Side-chain swaps in a minibinder against an alpha/beta hydrolase

The starting design is a helical minibinder of 84 residues, modelled with its first helix lying across strands and a helix of its target, an alpha/beta hydrolase. Every structure here is computed, and every effect on binding is a model's estimate rather than a measurement.

Target: MTTNKPATQLLFLPGLGNSDANHWQSLWALKRPNSLRFQPGSWDEPNLTDWLQALDTAIDEAEAPVLLVAHSLSCLLVAHWVQEANSSDERAHRLAQVSGALLVAVPDPGAKAFPPEASGFRNPPARPLPFPALVVASSDDPYATTAYAQQQAAAWQADFVDVGACGHINAASQLGEWPQGWALLEALA

Starting design: MTRRERRSRRLRIAALLYAMEGSRESSDPEVVAEYILRRLREDGYSDDFIFDTFEEAYGNVESDNEYIQLLIAAYRLLRRRMGR

This is the structural model for those sequences.
């Protein structure tokens, strides 16, 4: 990350309900100049087409290759987005701008806890991601078992880590700047 | 990305996991550094590959991050033992 080449930009992808000011994503954005954050039309009524377009827009705003930093529902978004990349030359070009992805707290769309308003994100493609990726799971995440998260990482050909009992790895997890996660991000880069 | 680059990234991620595991069991950086190196060897990485990967990633790095500091300690321990 400290080369003379243009710096990779972090592109933050919050999940359902956005990430408040105490969320590690928001704190990381303060630490990394020129970071980006996608802006879907609704955080509380997520629509897959809308969120795919919001990700396209955010990538178009980038001035350098992006490293995706996704939480929860947006982990599923990334898999859907990659699948849609073959739909046009424009989307294939955007895919080439992604240097990697940190995929934090992947939810199991088959679990009872999975929010019904996110039903359009179910059935994420189980295909290899075309960029380096790291799935980060919490051993007591109410939205997914570690077995599910590890299986999904394998399908995506992503690396996998279990960070222990960190809940849903959100603001309620009280991680602050989450030094463990930051180190994982740097190892991915 | 080359096979070497993928292997190096996997090593760095594994090393970080071992730093997190080791730090839960000991507050002594030398003890955690030893644990990191032992676990990486158990994964099948040679000392030369560990050293090359760590030198590239941590040879000129200072960090306030407690886990990065443990990885730097593991690098320095390995360097001393290899006579480099």
């Amino acid at each position: 990350m400290t080369t003379n080449k243009p710096a990779t930009q972090l592109l933050f992808l919050p999940g359902l309900g956005n990430s408040d000011a105490n969320h590690w994503q928001s704190l990381w954005a303060l630490k990394r100049p020129n970071s980006l954050r996608f802006q879907p039309g609704s955080w509380d009524e997520p629509n897959l087409t809308d969120w795919l377009q919001a990700l396209d827009t955010a990538i178009d705003e980038a001035e350098a290759p992006v490293l995706l930093v996704a939480h929860s529902l947006s982990c599923l978004l990334v898999a859907h987005w990659v699948q849609e990349a073959n739909s046009s030359d424009e989307r294939a070009h955007r895919l080439a701008q992604v240097s990697g992805a940190l995929l934090v707290a992947v939810p199991d769309p088959g679990a009872k806890a999975f929010p019904p308003e996110a039903s359009g994100f179910r059935n994420p493609p189980a295909r290899p991601l075309p960029f380096p990726a790291l799935v980060v799971a919490s051993s007591d995440d109410p939205y997914a078992t570690t077995a599910y998260a590890q299986q999904q990482a394998a399908a995506w050909q992503a690396d996998f880590v279990d960070v222990g009992a960190c809940g849903h790895i959100n603001a309620a997890s009280q991680l602050g700047e989450w030094p463990q996660g930051w180190a994982l991000l740097e190892a991915l880069a | 990305m080359t096979r070497r680059e993928r292997r190096s990234r996997r090593l760095r991620i594994a090393a970080l996991l071992y730093a997190m595991e080791g730090s839960r069991e000991s507050s002594d950086p030398e003890v955690v550094a030893e644990y990191i190196l032992r676990r990486l060897r158990e994964d099948g990485y040679s000392d030369d590959f560990i050293f090359d990967t760590f030198e590239e990633a941590y040879g000129n790095v200072e960090s306030d991050n407690e886990y990065i500091q443990l990885l730097i300690a593991a690098y320095r321990l390995l360097r001393r033992r290899m006579g480099r």

On the binder's first helix, Arg9 and Arg10 form salt bridges with target Asp159, and Arg12 hydrogen-bonds to the backbone at the target's C-terminus. Ile13, Leu16 and Met20 continue along the same face. A second binder patch, Asn65, Tyr67 and Ile68, meets the target helix around Pro179, Gln180 and Ala183. Each mutant makes one swap in the incumbent, the best binder design so far, and is compared with it.

Might the Met20→Val mutant be expected to bind the target more poorly? Prediction: No, it should bind far better. Both side chains rest against target Gln180, so the contacts alone do not explain the gain. A short, rigid side chain may fit here with less loss of freedom than flexible methionine. Val20 is carried forward.

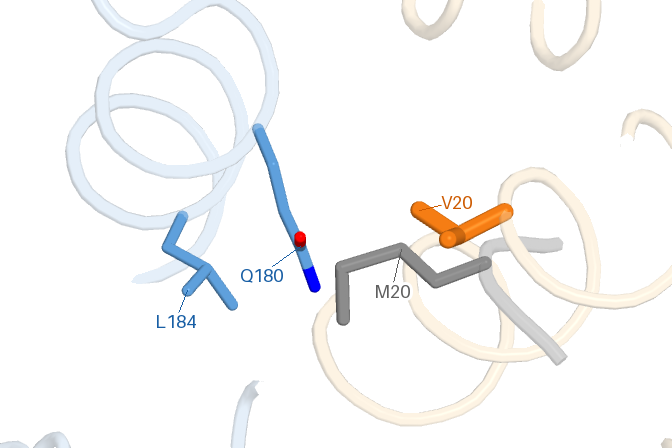
Met20→Val beside target Gln180 and Leu184, with the old side chain gray, the new one orange and target residues blue. In every panel, a dashed line is a polar contact in that particular model; the text goes by what most predictions agree on, which may be fewer bonds.

Is the Asn60→Leu mutant a weaker or stronger partner for the target? Prediction: Much weaker, it appears. This binder loop position has no lasting contact with the target as either residue, yet binder Arg9 loses its salt bridge to target Asp159. Asparagine can adopt backbone shapes that suit leucine poorly, so the harm may come through the loop's structure.

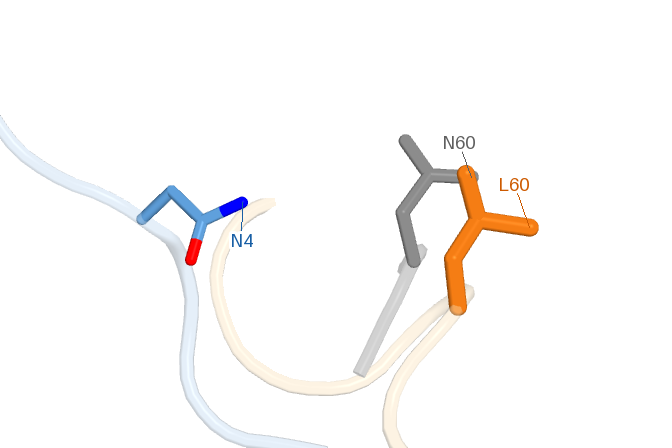
Asn60→Leu, shown with target Asn4.

Does Ile13→Leu compromise binding? Prediction: Yes, severely. Isoleucine, on the first helix, lies against target strand residues Leu134 and Asp159. Leucine keeps those neighbours and also reaches target Ala187, so no lost contact accounts for the drop. Since the two residues are isomers, the site probably cares where the side chain branches.

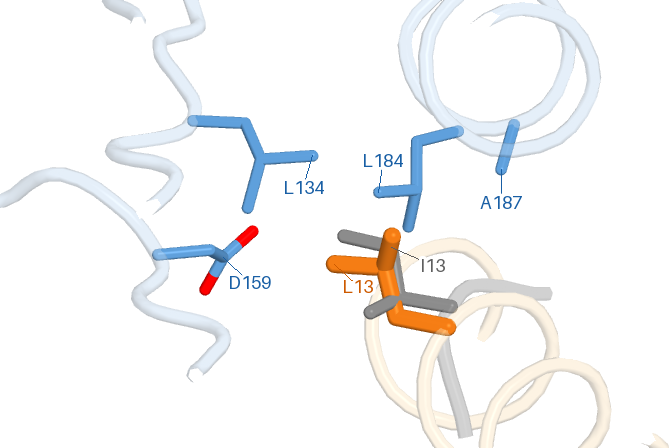
Ile13→Leu among target Leu134, Asp159, Leu184 and Ala187.

Does binding get worse or better with Asn65→Gly? Prediction: Far worse, most likely. From the loop before the binder's fourth helix, Asn65 hydrogen-bonds to the backbone of target Pro179. The mutant cannot be placed reliably on the target, so its contacts are unknown. Glycine plausibly removes an anchor and loosens the loop as well.

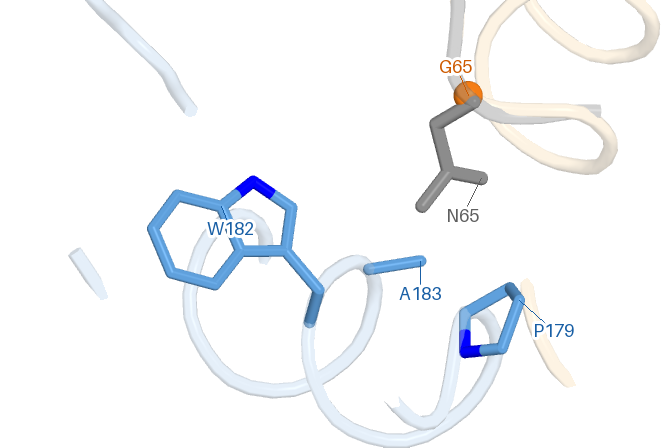
Asn65→Gly, overlaid on the incumbent's pose, with target Pro179, Trp182 and Ala183.

Should we expect poorer binding from Val61→Asp? Prediction: Yes, much poorer. Valine in this binder loop makes no consistent target contact. Aspartate touches target Thr3, while binder Ile68 loses its contact with target Glu186. The new charge may rearrange the loop and disturb the neighbouring fourth helix.

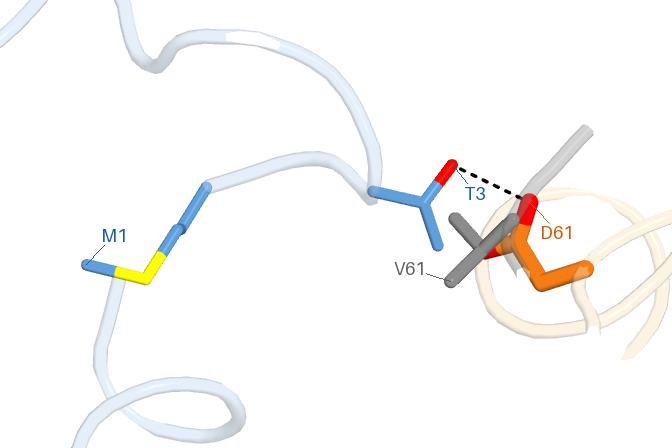
Val61→Asp near the target's Met1 and Thr3.

Does Leu17→Gln make a weaker or stronger partner? Prediction: Stronger, it appears. Leucine, on the first helix, leans on target Val161. Glutamine keeps that contact and adds hydrogen bonds to the target's Asp162 backbone and Gln180. Its amide may suit this partly polar spot, though its unbranched shape could also matter. Gln17 joins Val20 in the incumbent.

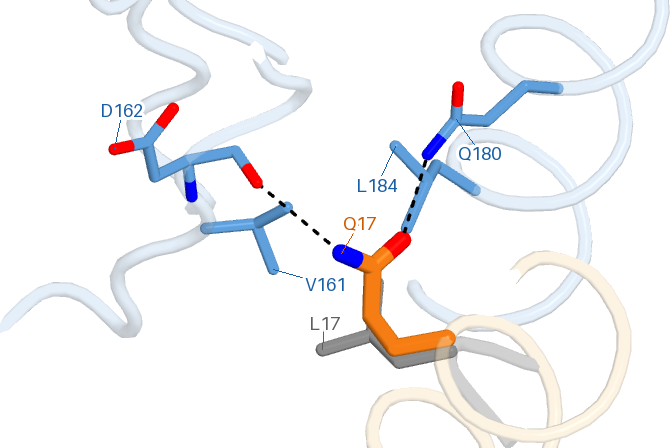
Leu17→Gln with target Val161, Asp162, Gln180 and Leu184.

Is binding compromised by Val20→Ser? Prediction: Yes, it is weakened. Serine trades valine's packing against target Gln180 for a hydrogen bond to it. Meanwhile, binder Gln17 loses its hydrogen bonds to target Asp162 and Gln180, and binder Arg12 loses its bond to the backbone of target Ala189. The new bond seems a poor exchange for what is given up.

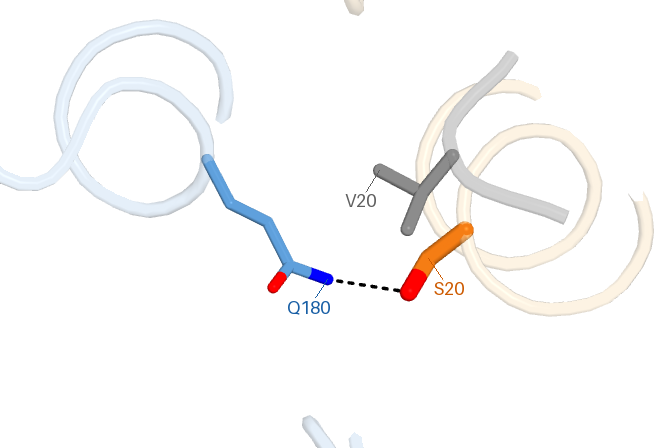
Val20→Ser next to target Gln180.

With Val20→Gln, does binding get worse or better? Prediction: Worse, most likely. Glutamine still lies against target Gln180, but binder Arg12 and Gln17 lose the same hydrogen bonds as with serine. Valine has now outdone a long nonpolar residue, a small polar one and a long polar one, suggesting that compactness and nonpolar character both count.

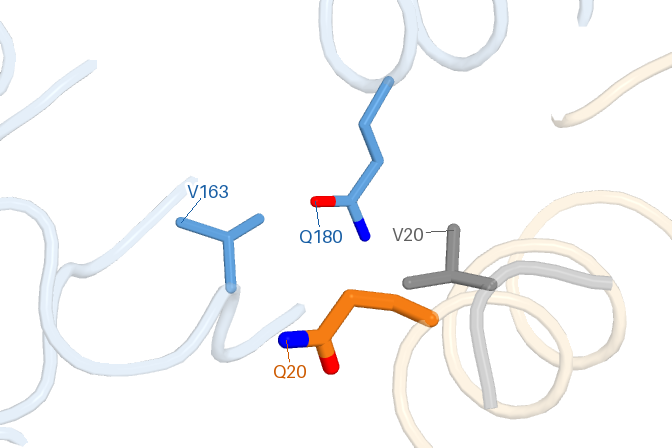
Val20→Gln alongside target Val163 and Gln180.

Might the Ala33→Leu mutant bind more poorly? Prediction: No, binding should be similar. Neither residue engages the target steadily from this position on the second helix. Binder Asn65 loses its packing against target Pro179, apparently at little cost. With nothing gained, the incumbent keeps alanine.

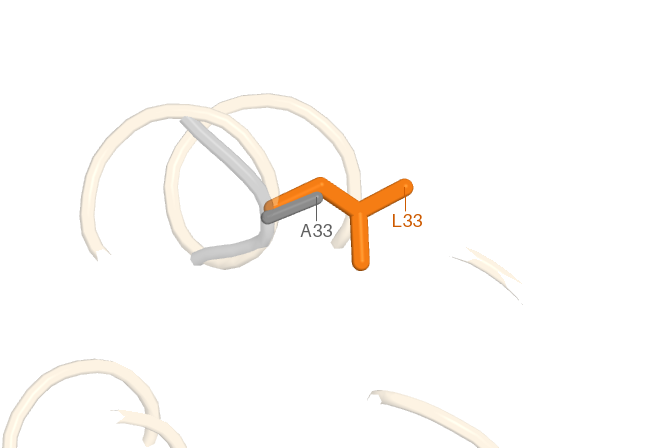
Ala33→Leu, with no target residue near enough to draw.

Is the Asn65→Met mutant a weaker or stronger partner? Prediction: Far weaker, it seems. Methionine touches target Pro179 and Trp182 but gives up the hydrogen bond to the Pro179 backbone. Binder Ile68 also parts from target Ala183, and binder Arg12 loses its packing with target Ala187 and its bond to Ala189. Together with the glycine result, this suggests that asparagine's hydrogen bond helps seat the whole binder.

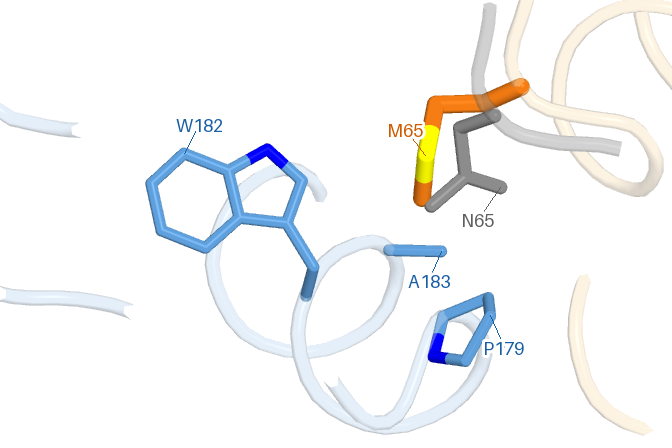
Asn65→Met beside target Pro179, Trp182 and Ala183.

Does Ile68→Met compromise binding? Prediction: No, binding stays about the same. From the fourth helix, either side chain meets target Ala183 and Glu186. This site seems able to accept more than one nonpolar shape. Isoleucine stays.

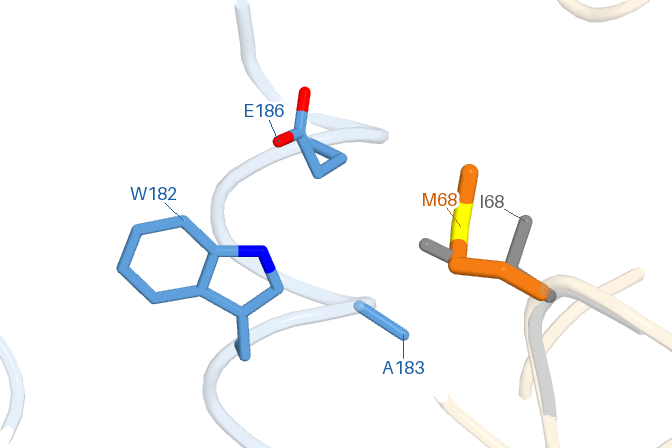
Ile68→Met with target Trp182, Ala183 and Glu186.

Is binding worse or better after Arg12→Glu? Prediction: Much worse, most likely. Arginine lies against target Ala187 and hydrogen-bonds to the backbone of both Ala187 and Ala189, whereas glutamate only grazes Ala187. The C-terminal end of a helix exposes carbonyl oxygens that welcome a positive hydrogen-bond donor. Glutamate's charged side chain cannot donate to them and is probably repelled.

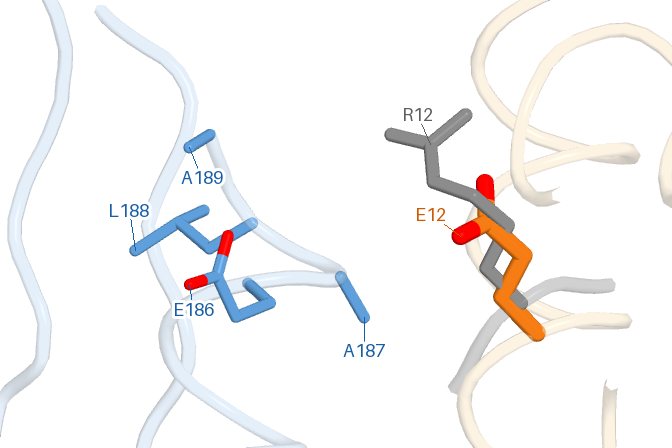
Arg12→Glu near target Glu186, Ala187, Leu188 and Ala189.

Would Met1→Leu in the binder be expected to weaken binding? Prediction: No, it should be much the same. Leucine takes over methionine's contact with Pro132 in a target loop. Binder Gln17 loses its hydrogen bond to the backbone of target Asp162, which hints that this bond is dispensable. The swap is not kept.

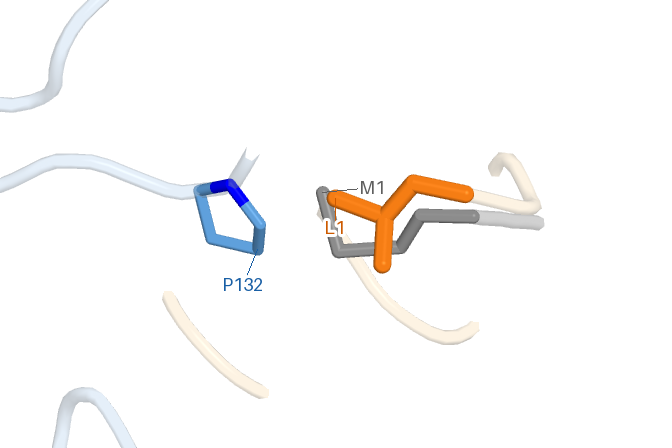
The binder's Met1→Leu next to target Pro132.

Does Ala57→Ile give a weaker or stronger partner? Prediction: Apparently neither. Alanine on the third helix has no stable target contact, and the larger isoleucine just brushes target Glu186 and Ala187. That touch is presumably too light to matter, and alanine remains.

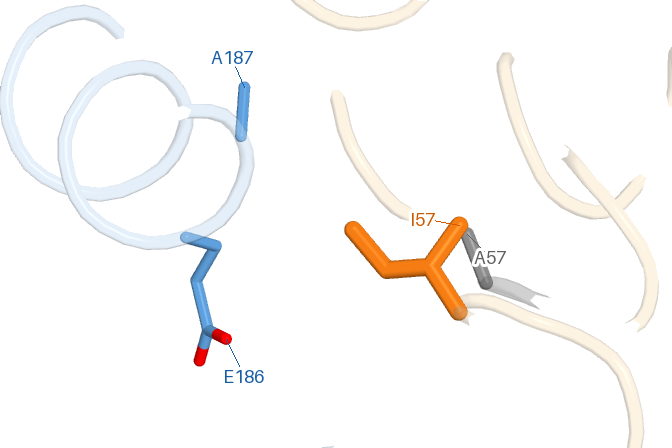
Ala57→Ile, shown with target Glu186 and Ala187.

Does binding suffer with Glu56→Ile? Prediction: No, it is essentially unchanged. This third-helix position holds no regular contact with the target before or after the swap, which may be why removing its charge makes little difference. Glutamate is retained.

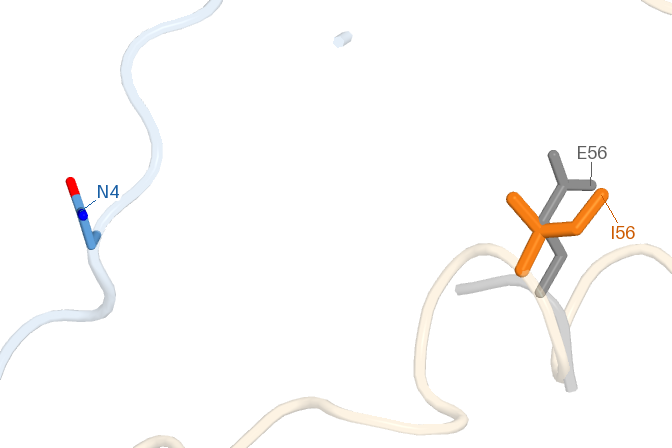
Glu56→Ile, shown with target Asn4.

Does binding get worse or better with Leu16→Val? Prediction: Better, most likely. Both residues sit against Ala183 and Leu184 on the target helix, so the contacts offer no clear reason. Perhaps the shorter side chain lets the binder's first helix settle more comfortably there. Val16 enters the incumbent alongside Gln17 and Val20.

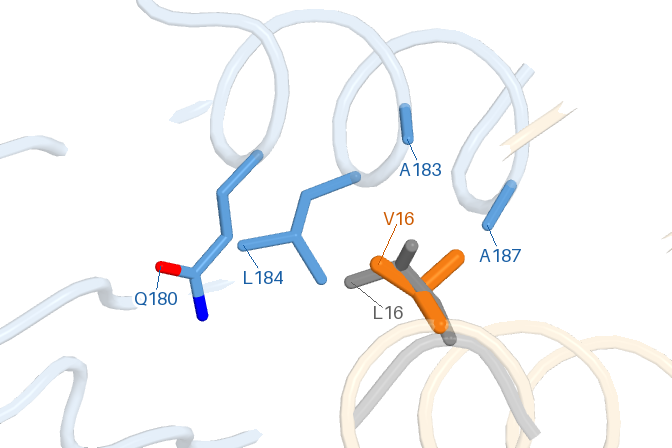
Leu16→Val among target Gln180, Ala183, Leu184 and Ala187.

Might the Gln17→Met mutant be expected to bind more poorly? Prediction: No, binding should be comparable. Methionine keeps the contact with target Val161, drops the hydrogen bonds to target Asp162 and Gln180, and gains a contact with target Leu184. Extra packing may offset the lost bonds, or the site may simply prefer a long, slender side chain to leucine's earlier fork. Glutamine stays.

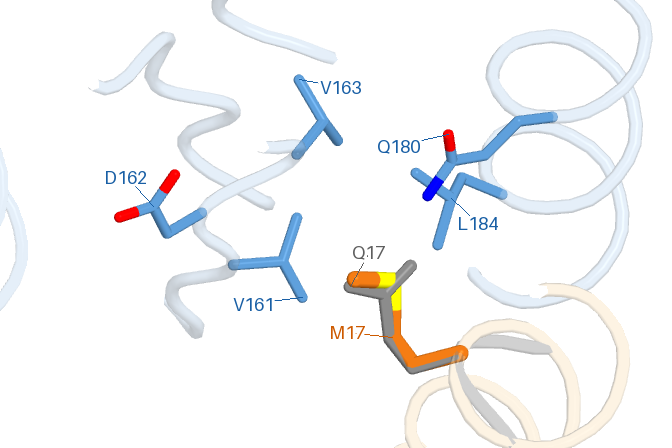
Gln17→Met with target Val161, Asp162, Val163, Gln180 and Leu184.

Is the Glu66→Arg mutant a weaker or stronger partner? Prediction: Neither, it appears. At the start of the fourth helix, both residues make only glancing contact with target Pro179. Even a charge reversal seems to matter little at this edge of the interface, and the incumbent is unchanged.

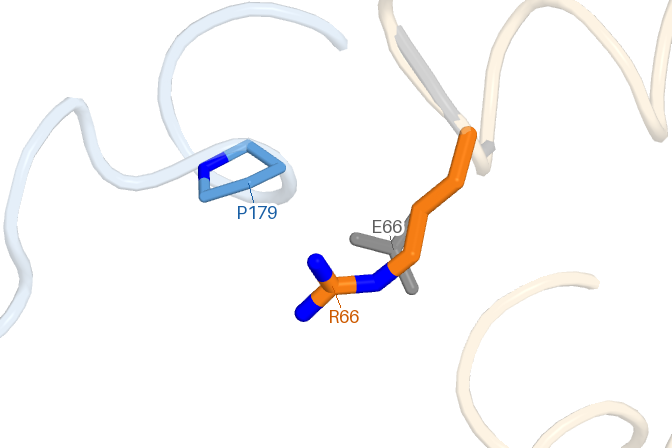
Glu66→Arg near target Pro179.

The best design overall carries Leu16→Val + Leu17→Gln + Met20→Val and is predicted to bind far better than the starting design. Its interface is modelled with confidence.

Final design: MTRRERRSRRLRIAAVQYAVEGSRESSDPEVVAEYILRRLREDGYSDDFIFDTFEEAYGNVESDNEYIQLLIAAYRLLRRRMGR

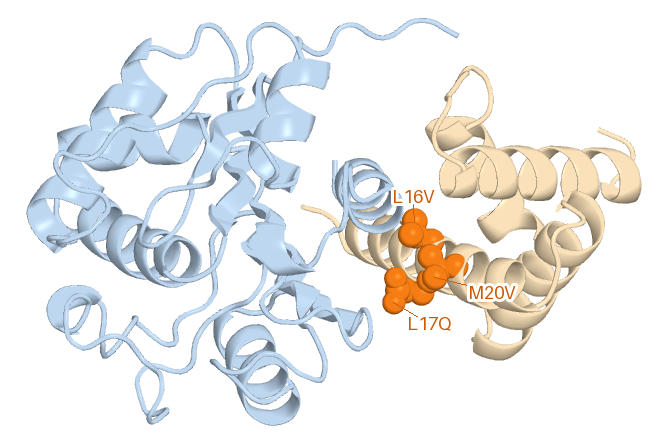
The final complex, with the target pale blue, the binder pale orange and the side chains from Leu16→Val + Leu17→Gln + Met20→Val as orange spheres.

Against this target, the predictions favor a first helix with compact, beta-branched, nonpolar side chains: Ile13 against target Leu134 and Asp159, Val16 against target Ala183 and Leu184, and Val20 against target Gln180. At binder position 17 they favor a longer, flexible side chain over target Val161, with glutamine and methionine doing about equally well.

The favored designs also keep polar anchors to the target's backbone, with binder Arg12 reaching Ala187 and Ala189, and binder Asn65 reaching Pro179. Binder positions 1 and 68 each accept the other nonpolar residue tried. The salt bridges from binder Arg9 and Arg10 to target Asp159 persist in the final model, as does the packing of binder Tyr67 against target Pro179 and Gln180, though no swap tests them directly.

The predictions argue against leucine at binder positions 13, 16 and 17, long or polar side chains at 20, a negative charge at 12, and giving up the hydrogen bond at 65. They also favor leaving the binder's Asn60 and Val61 alone, since these loop residues appear to support the interface without steadily touching the target.